Scientist: The target is a thioredoxin from an unclassified Armatimonadota bacterium: MSNPIIQLTTANFKSEVLDNETPILIDFWAPWCGPCRAMKPILAEVAETVAGKARIAQLNVDDEPEIASIFGISSIPTCYLMKGNRALTSFTGVLPPGEVASRILAKVDTV

The starting binder is an antibody Fv: VH: QVQLQQPGAEVVKPGASVRLSCKASGYSFKYSLMNWVKQRPGQGLEWIGNIAPAINMINHNEKFKSKATLTADTSSSTAYMQLSSLTSDDSAVYYCARRGKRDNARLYWGQGTTLTVSS VL: DVQMTQSPASLSVSVGETVTITCRASENINNRLAWYQQKQGKSPQLLVYAASNLAAGVPSRFSGSGSGTQYSLKINSLQSEDFGSYYCQHYNGATTTFGSGTKLEIK

Here is the predicted structure of the unmutated complex.
Amino acid sequence: MSNPIIQLTTANFKSEVLDNETPILIDFWAPWCGPCRAMKPILAEVAETVAGKARIAQLNVDDEPEIASIFGISSIPTCYLMKGNRALTSFTGVLPPGEVASRILAKVDTV
Amino acid sequence: QVQLQQPGAEVVKPGASVRLSCKASGYSFKYSLMNWVKQRPGQGLEWIGNIAPAINMINHNEKFKSKATLTADTSSSTAYMQLSSLTSDDSAVYYCARRGKRDNARLYWGQGTTLTVSS
Amino acid sequence: DVQMTQSPASLSVSVGETVTITCRASENINNRLAWYQQKQGKSPQLLVYAASNLAAGVPSRFSGSGSGTQYSLKINSLQSEDFGSYYCQHYNGATTTFGSGTKLEIK
Repeated sequence: MSNPIIQLTTANFKSEVLDNETPILIDFWAPWCGPCRAMKPILAEVAETVAGKARIAQLNVDDEPEIASIFGISSIPTCYLMKGNRALTSFTGVLPPGEVASRILAKVDTV
Repeated sequence: QVQLQQPGAEVVKPGASVRLSCKASGYSFKYSLMNWVKQRPGQGLEWIGNIAPAINMINHNEKFKSKATLTADTSSSTAYMQLSSLTSDDSAVYYCARRGKRDNARLYWGQGTTLTVSS
Repeated sequence: DVQMTQSPASLSVSVGETVTITCRASENINNRLAWYQQKQGKSPQLLVYAASNLAAGVPSRFSGSGSGTQYSLKINSLQSEDFGSYYCQHYNGATTTFGSGTKLEIK
């Protein structure tokens, strides 16, 4: 609830991602991608687990092909963990929610 | 054919700054990543960083974060890299290389600018 | 922050020999690895992408293999035009890293 999944577009990408120092995991997906549909419930669980440390977002590559091109998206689902304009990590394919959360926390947790 | 134009050579003095240019044509400049790569004589390739002009996203190899400043001018389809506080270690060939739209591994390379830092 | 360790740094071989160049990543890179050839005075050219796929126009004597953290480029029956430098490249969306390179010289 306190960490809703953000729907990214070209219009809000700068304010939500580039100008925001809170880390954000971006799921690049498309409506016709079967495996991509499995990611939405996974991301909802991850959002609760990482609340207060990272935000979760989705970007539809059919609606936002220019952003997808900038990230060189060649397969979906693909996720990027961003902090400002820096990519901290990325991965392709469907992963269990615990693994996704672990990958996020490994990059955002510091002593 | 290579659609990235770089000056062939630049000679500069130690301590100065230089701005290297890479003029692009024949593709959608503002929506493609433009990479910069350093190669010292007889040495390997070092990725410096890149810029996505449409959203001004800049990624650096941490080694070069304070040395190189990446900018782009979409109206002229030109990417720039400014190198500061030049030393002899900065003498190298500097390539610009755009990434292919659908092939993440493929780079389209300029011919390179040979930078000589000499007193 | 992936580190790429490439070996050997140089290799002196004769035409007709078979050579193998290796690249080790500091973490699993899920086959997001390419191989480039650079001839003297020229820009690098793509040979292999996604660890094992030959780029268009690359002779079949070249092959890539590997997974996880270990990758190899093999050149069977080396030709005179194959001498030069070879680089592995890890590519990951918006970022990239090159290996240190392998110089392939005529014995």

Where does it sit?

Colleague: Against helical residues including Phe13, Leu18, Ile70 and Phe71, and a neighbouring strand bearing Tyr80. Binder residues carry HC or LC, for heavy or light chain, and are numbered sequentially along each; unlabelled residues are the target's. All structures and binding effects here are computed, not measured.

Scientist: In CDR-L3, LC Asn92 hydrogen-bonds to Ser90. Does leucine in its place enhance binding?

Colleague: No, predicted binding is unaltered. Leucine only grazes Tyr80 and Thr92, and HC Asn104 loses hold of Gly72. The Ser90 bond seems dispensable here.

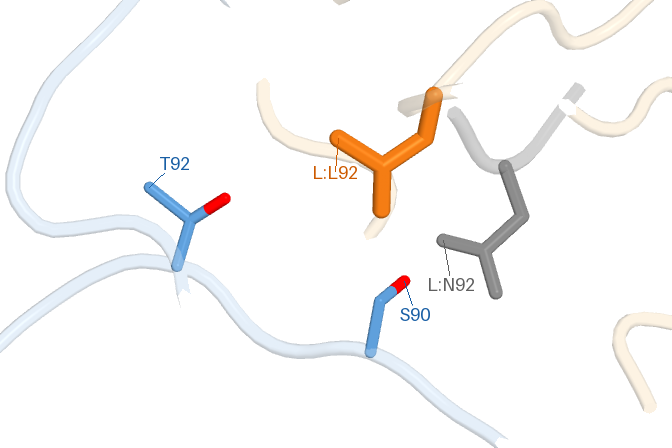
Leucine in place of LC Asn92, near Ser90 and Thr92, with the old side chain gray, the new orange and target residues blue. Here and below, any dashes link polar atoms that lie close in one sampled model; the text follows the consensus of the predictions, so the two can differ.

Scientist: HC Leu33, in CDR-H1, just brushes Ile70. Does tyrosine there weaken binding?

Colleague: Yes, it is predicted to. Tyrosine packs against Phe71 and hydrogen-bonds to its backbone and to Tyr80, but the binder shifts. HC Arg99 loses its bonds to the Ser69 and Ile70 backbone, which may outweigh the gains.

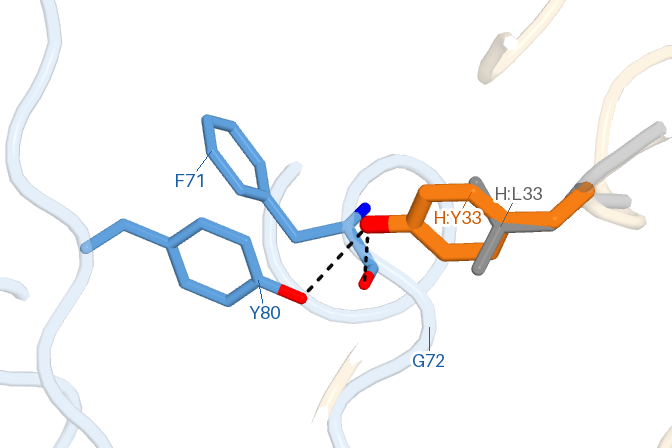
Tyrosine in place of HC Leu33, with Phe71, Gly72 and Tyr80, the old binder overlaid on the new pose.

Scientist: Would proline in place of LC Asn92, Ser90's partner, disrupt binding?

Colleague: No, predicted binding looks undisturbed. Proline's backbone bonds to Tyr80, perhaps compensating for the lost side-chain bond. We keep asparagine.

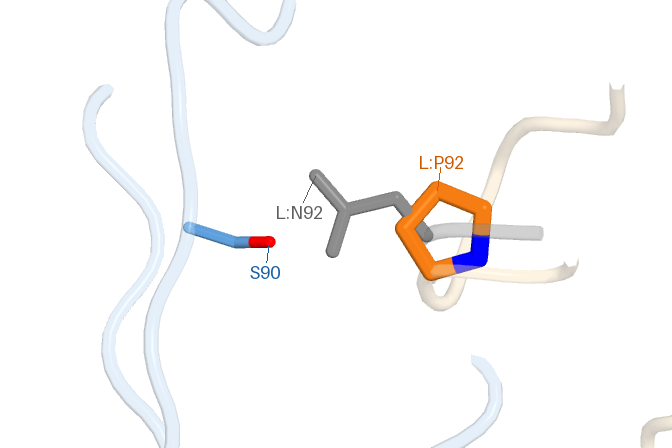
Proline in place of LC Asn92, beside Ser90.

Scientist: In CDR-H2, HC Ala54 grazes Ile70, and HC Ile55 rests against Phe13, Leu18 and Ile70. Do glycine in place of HC Ala54 and lysine in place of HC Ile55 together strengthen or weaken binding?

Colleague: They are predicted to weaken it greatly, and no reliable placement emerges. A charge probably suits that greasy patch poorly, though glycine could also loosen the loop.

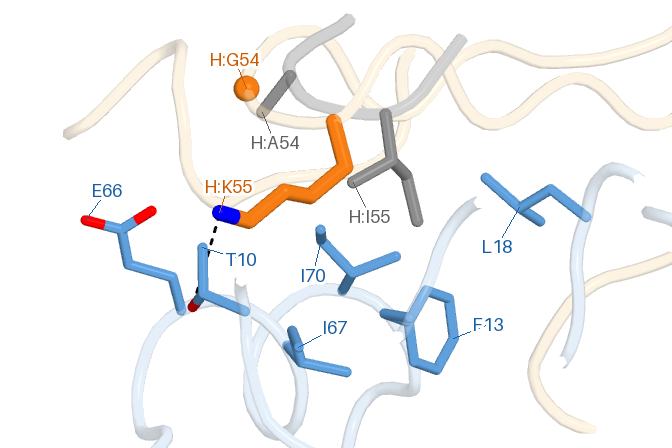
Glycine in place of HC Ala54 and lysine in place of HC Ile55, near Phe13, Leu18 and Ile70.

Scientist: I'm thinking about valine in place of LC Ala94, whose backbone bonds to Tyr80. Worth it?

Colleague: Probably, yes. A gain in binding is predicted, and this candidate becomes the working design. Valine nestles against Phe71, Tyr80 and Ala87, apparently filling hydrophobic space that alanine leaves open. The LC Asn92 backbone also bonds to Tyr80.

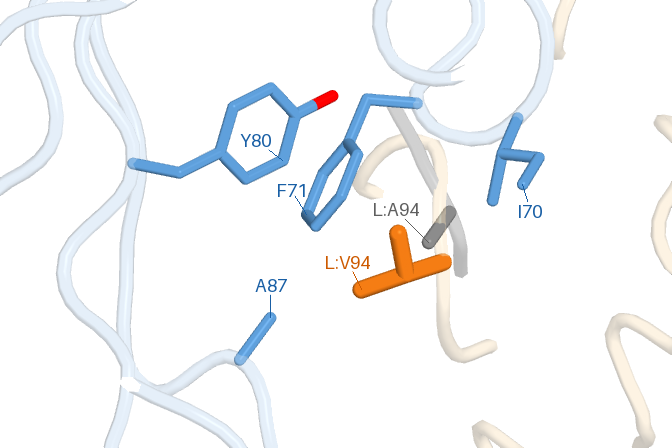
Valine in place of LC Ala94, among Ile70, Phe71, Tyr80 and Ala87.

Scientist: HC Met57 lies against Phe71 and Met82, while LC Asn30, in CDR-L1, has no stable contact. Does valine in place of HC Met57, with serine in place of LC Asn30, enhance binding?

Colleague: No, it reduces predicted binding. Valine touches Leu18 instead, and serine finds no partner. Losing methionine's reach is a plausible cause, but neither mutation appears alone.

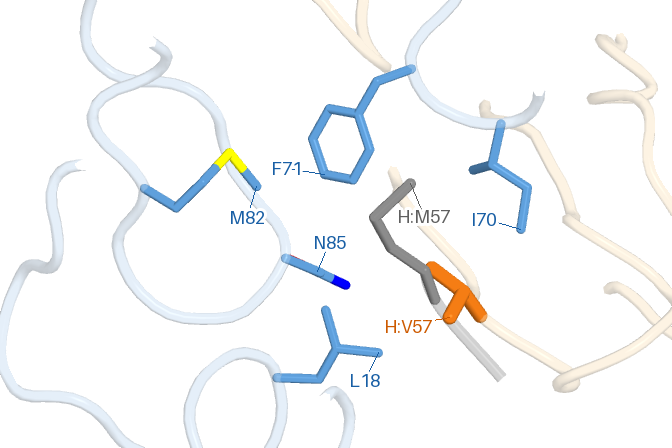
Valine in place of HC Met57, with Leu18, Phe71 and Met82.

Scientist: HC Asn56 makes no lasting target contact. Does valine there weaken binding?

Colleague: No, predicted binding looks unaffected. Valine makes none either, so the working design stands.

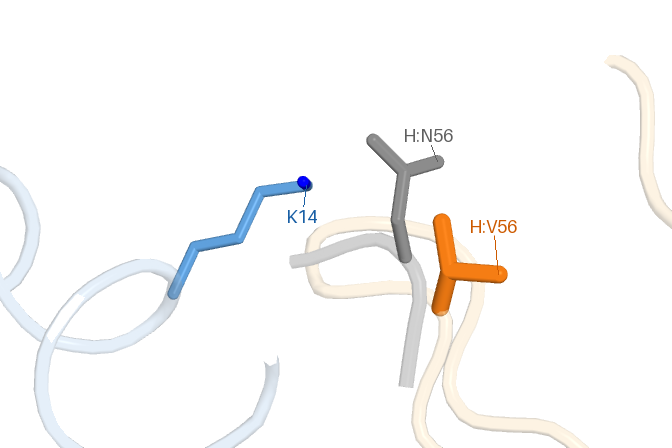
Valine in place of HC Asn56, near Lys14.

Scientist: HC Ile55 now contacts Phe13 and Ile70. Would methionine in its place disrupt binding?

Colleague: No, binding is predicted to hold steady. Methionine adds Leu18 and Ile67, yet touching more residues brings no advantage. Either hydrophobic side chain seems adequate, and isoleucine stays.

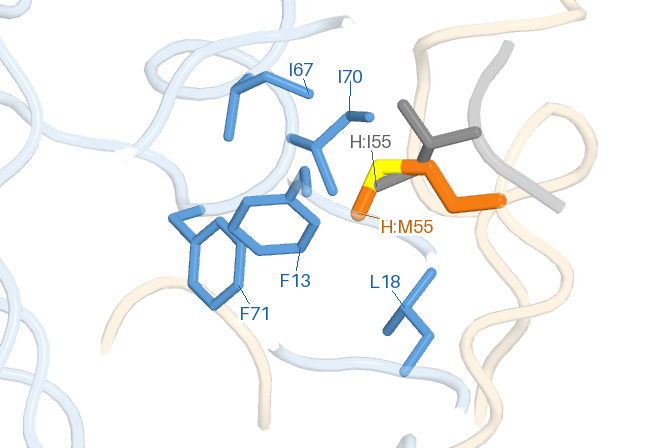
Methionine in place of HC Ile55, among Phe13, Leu18, Ile67, Ile70 and Phe71.

Scientist: LC Arg32, in CDR-L1, skims Ser90 and Thr92. Does glutamate there strengthen or weaken binding?

Colleague: It is predicted to strengthen it, and joins the working design. Glutamate only skims Ser90, and the backbone bond to Tyr80 passes from LC Asn92 to LC Gly93. Those contacts explain little; negative charge may suit a surface bearing Arg103 and Lys107.

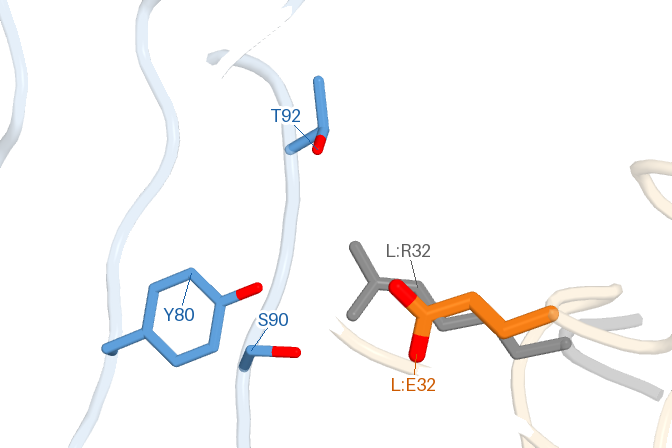
Glutamate in place of LC Arg32, with Tyr80, Ser90 and Thr92.

Scientist: In CDR-H3, HC Asn104 touches Gly72 and bonds to its backbone, while LC Val94 contacts Phe71, Tyr80 and Ala87. Is tyrosine in place of HC Asn104, plus alanine in place of LC Val94, worth it?

Colleague: Probably not; binding is predicted to fall. Tyrosine keeps the Gly72 contacts and adds a bond to Tyr80. Alanine touches Ala87 and Thr89 but neither aromatic ring, and LC Glu27 loses its salt bridge with Lys107. Given valine's earlier benefit, its removal is suspect, though tyrosine may contribute.

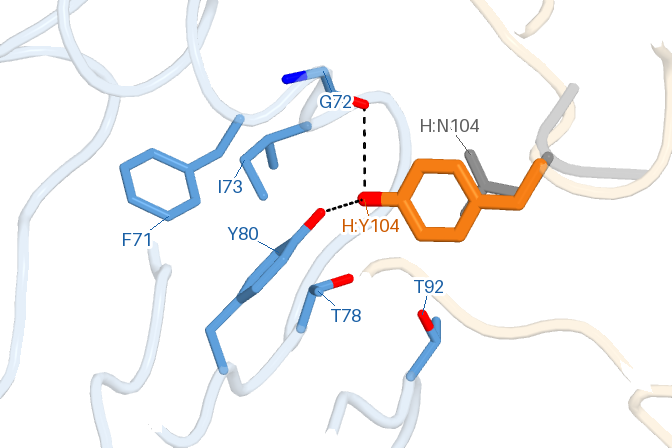
Tyrosine in place of HC Asn104, near Gly72 and Tyr80, the old binder overlaid on the new pose.

Scientist: HC Asp103 has no steady partner on the target. Does glycine there enhance binding?

Colleague: No, it sharply reduces predicted binding. Glycine brushes Ser74, and CDR-H2 contacts rearrange: HC Ile55 loses Ile67, HC Met57 trades Leu18 for Met82, and the backbone bond to Asn85 moves from HC Ile58 to HC Asn56. Aspartate may help hold CDR-H3 in shape.

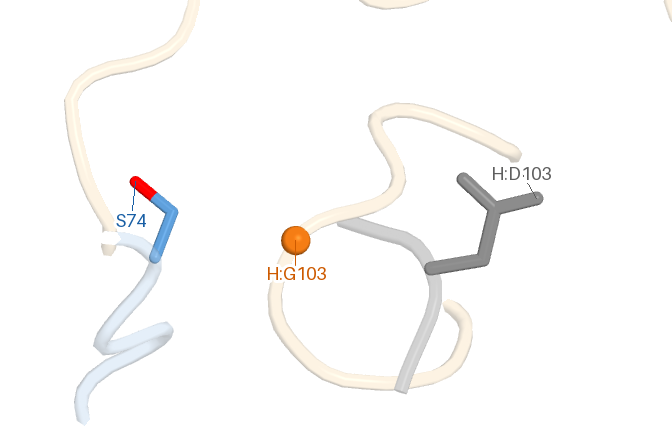
Glycine in place of HC Asp103, near Ser74, the old binder overlaid on the new pose.

Scientist: Does leucine in place of HC Asn104, which bonds to Gly72, weaken binding?

Colleague: No, predicted binding looks unaffected. Leucine still lies against Gly72, suggesting the hydrogen bond is optional. Asparagine remains.

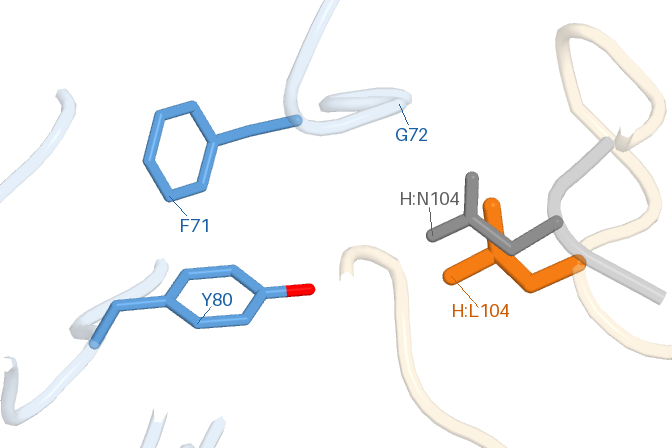
Leucine in place of HC Asn104, with Phe71, Gly72 and Tyr80.

Scientist: HC Ser28, in CDR-H1, has no stable contact, and LC Asn30 now grazes Ser90 and Arg103. Would aspartate in place of HC Ser28 and histidine in place of LC Asn30 disrupt binding?

Colleague: No, they enhance predicted binding, and both enter the working design. Histidine packs against Arg103 and hydrogen-bonds to it, while aspartate finds no partner. That points toward histidine, but the credit cannot be separated.

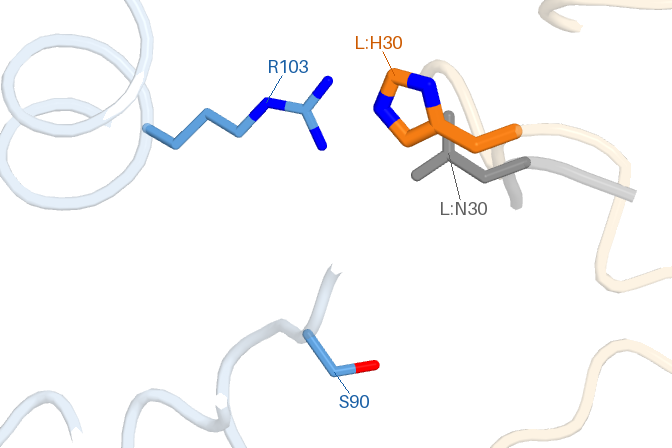
Histidine in place of LC Asn30, with Ser90 and Arg103.

Scientist: HC Ala105, in CDR-H3, makes no lasting target contact. Does glycine there strengthen or weaken binding?

Colleague: It is predicted to weaken it greatly. Glycine makes none either, but the binder shifts, and CDR-H2 loses its Ile67 and Leu18 contacts. Extra flexibility in CDR-H3 may unsettle the whole fit.

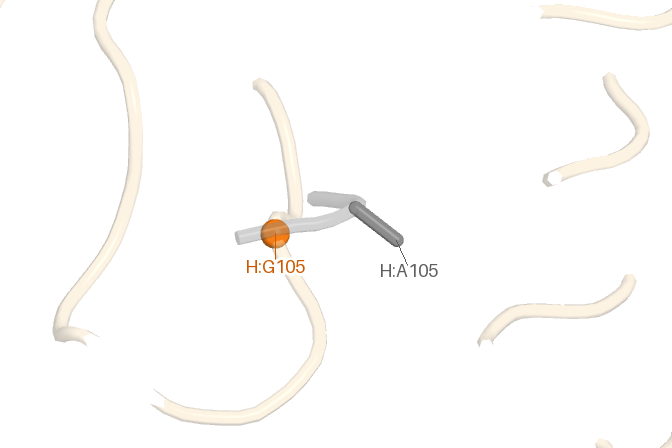
Glycine in place of HC Ala105, the old binder overlaid on the new pose, with no target residue close enough to draw.

Scientist: LC Asn92 now rests against Tyr80. Is leucine in its place worth it in this working design?

Colleague: Probably not; binding is predicted to fall steeply. Leucine merely brushes Ser90, CDR-H2 loses Ile67 and Leu18, and HC Arg99 loses its Ser69 bond. The same mutation was neutral earlier, so the intervening changes seem to have made this position matter.

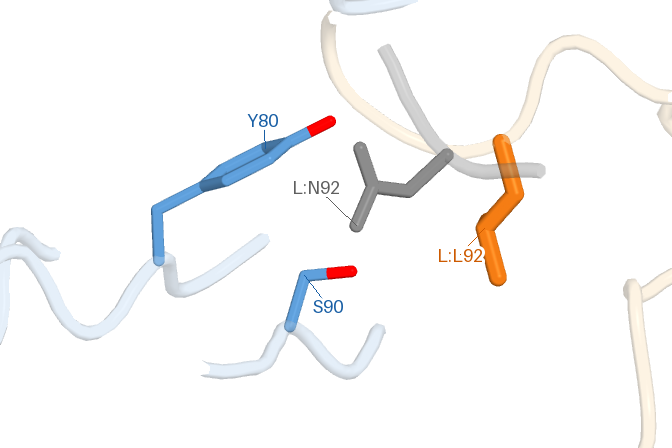
Leucine in place of LC Asn92, with Tyr80 and Ser90.

Scientist: Does lysine in place of HC Leu33, which lightly touches Ile70, enhance binding?

Colleague: No, it greatly reduces predicted binding. Lysine bonds to Tyr80, but the binder shifts, HC Ala52 leaves Ile70, and HC Ile55 leaves Phe13 and Ile67. As with tyrosine, a longer side chain reaching Tyr80 seems to displace better contacts.

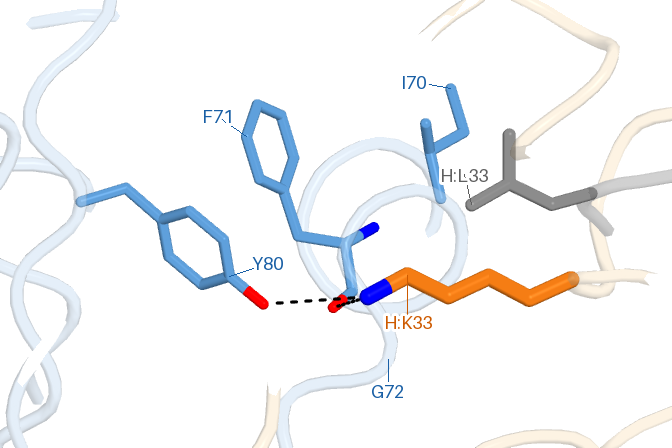
Lysine in place of HC Leu33, with Ile70, Phe71, Gly72 and Tyr80.

Scientist: Which design comes out best?

Colleague: The one with valine in place of LC Ala94, glutamate in place of LC Arg32, histidine in place of LC Asn30 and aspartate in place of HC Ser28. It is predicted to bind far better than the start, with a confidently modelled interface: VH: QVQLQQPGAEVVKPGASVRLSCKASGYDFKYSLMNWVKQRPGQGLEWIGNIAPAINMINHNEKFKSKATLTADTSSSTAYMQLSSLTSDDSAVYYCARRGKRDNARLYWGQGTTLTVSS VL: DVQMTQSPASLSVSVGETVTITCRASENIHNELAWYQQKQGKSPQLLVYAASNLAAGVPSRFSGSGSGTQYSLKINSLQSEDFGSYYCQHYNGVTTTFGSGTKLEIK

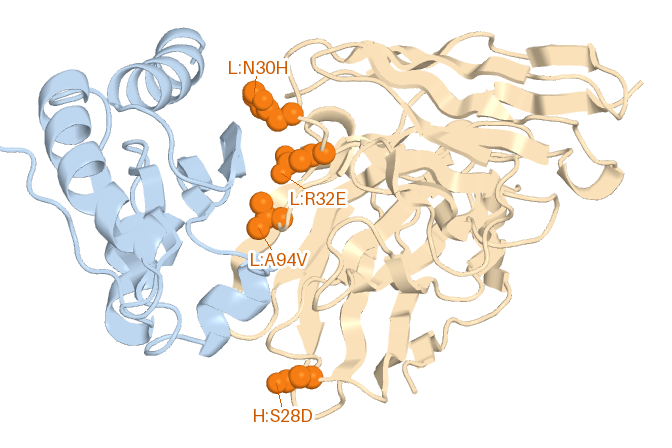
The final complex, target pale blue and binder pale orange, with side chains that differ from the start as orange spheres.

Scientist: So what does this target want from a binder?

Colleague: The predictions favor hydrophobic side chains over its nonpolar surface: isoleucine or methionine at HC 55 against Phe13, Leu18, Ile67 and Ile70, methionine at HC 57 against Phe71, and valine at LC 94 against Phe71, Tyr80 and Ala87.

Around that core, the best model has HC Arg99 bonding to the Ser69 and Ile70 backbone, CDR-H2 bonding to Asn85, and LC Asn92 and LC Gly93 holding Tyr80. The basic edge appears to suit acidic or polar partners: LC Asp1 for Arg86, LC Glu27 for Lys107 and LC His30 for Arg103, with glutamate preferred to arginine at LC 32.

The predictions argue against tyrosine or lysine at HC 33, glycine at HC 103 or 105, leucine at LC 92 once the other mutations are present and, less certainly, a charge at HC 55. An added hydrogen bond seems a poor trade when it moves the binder off its hydrophobic contacts.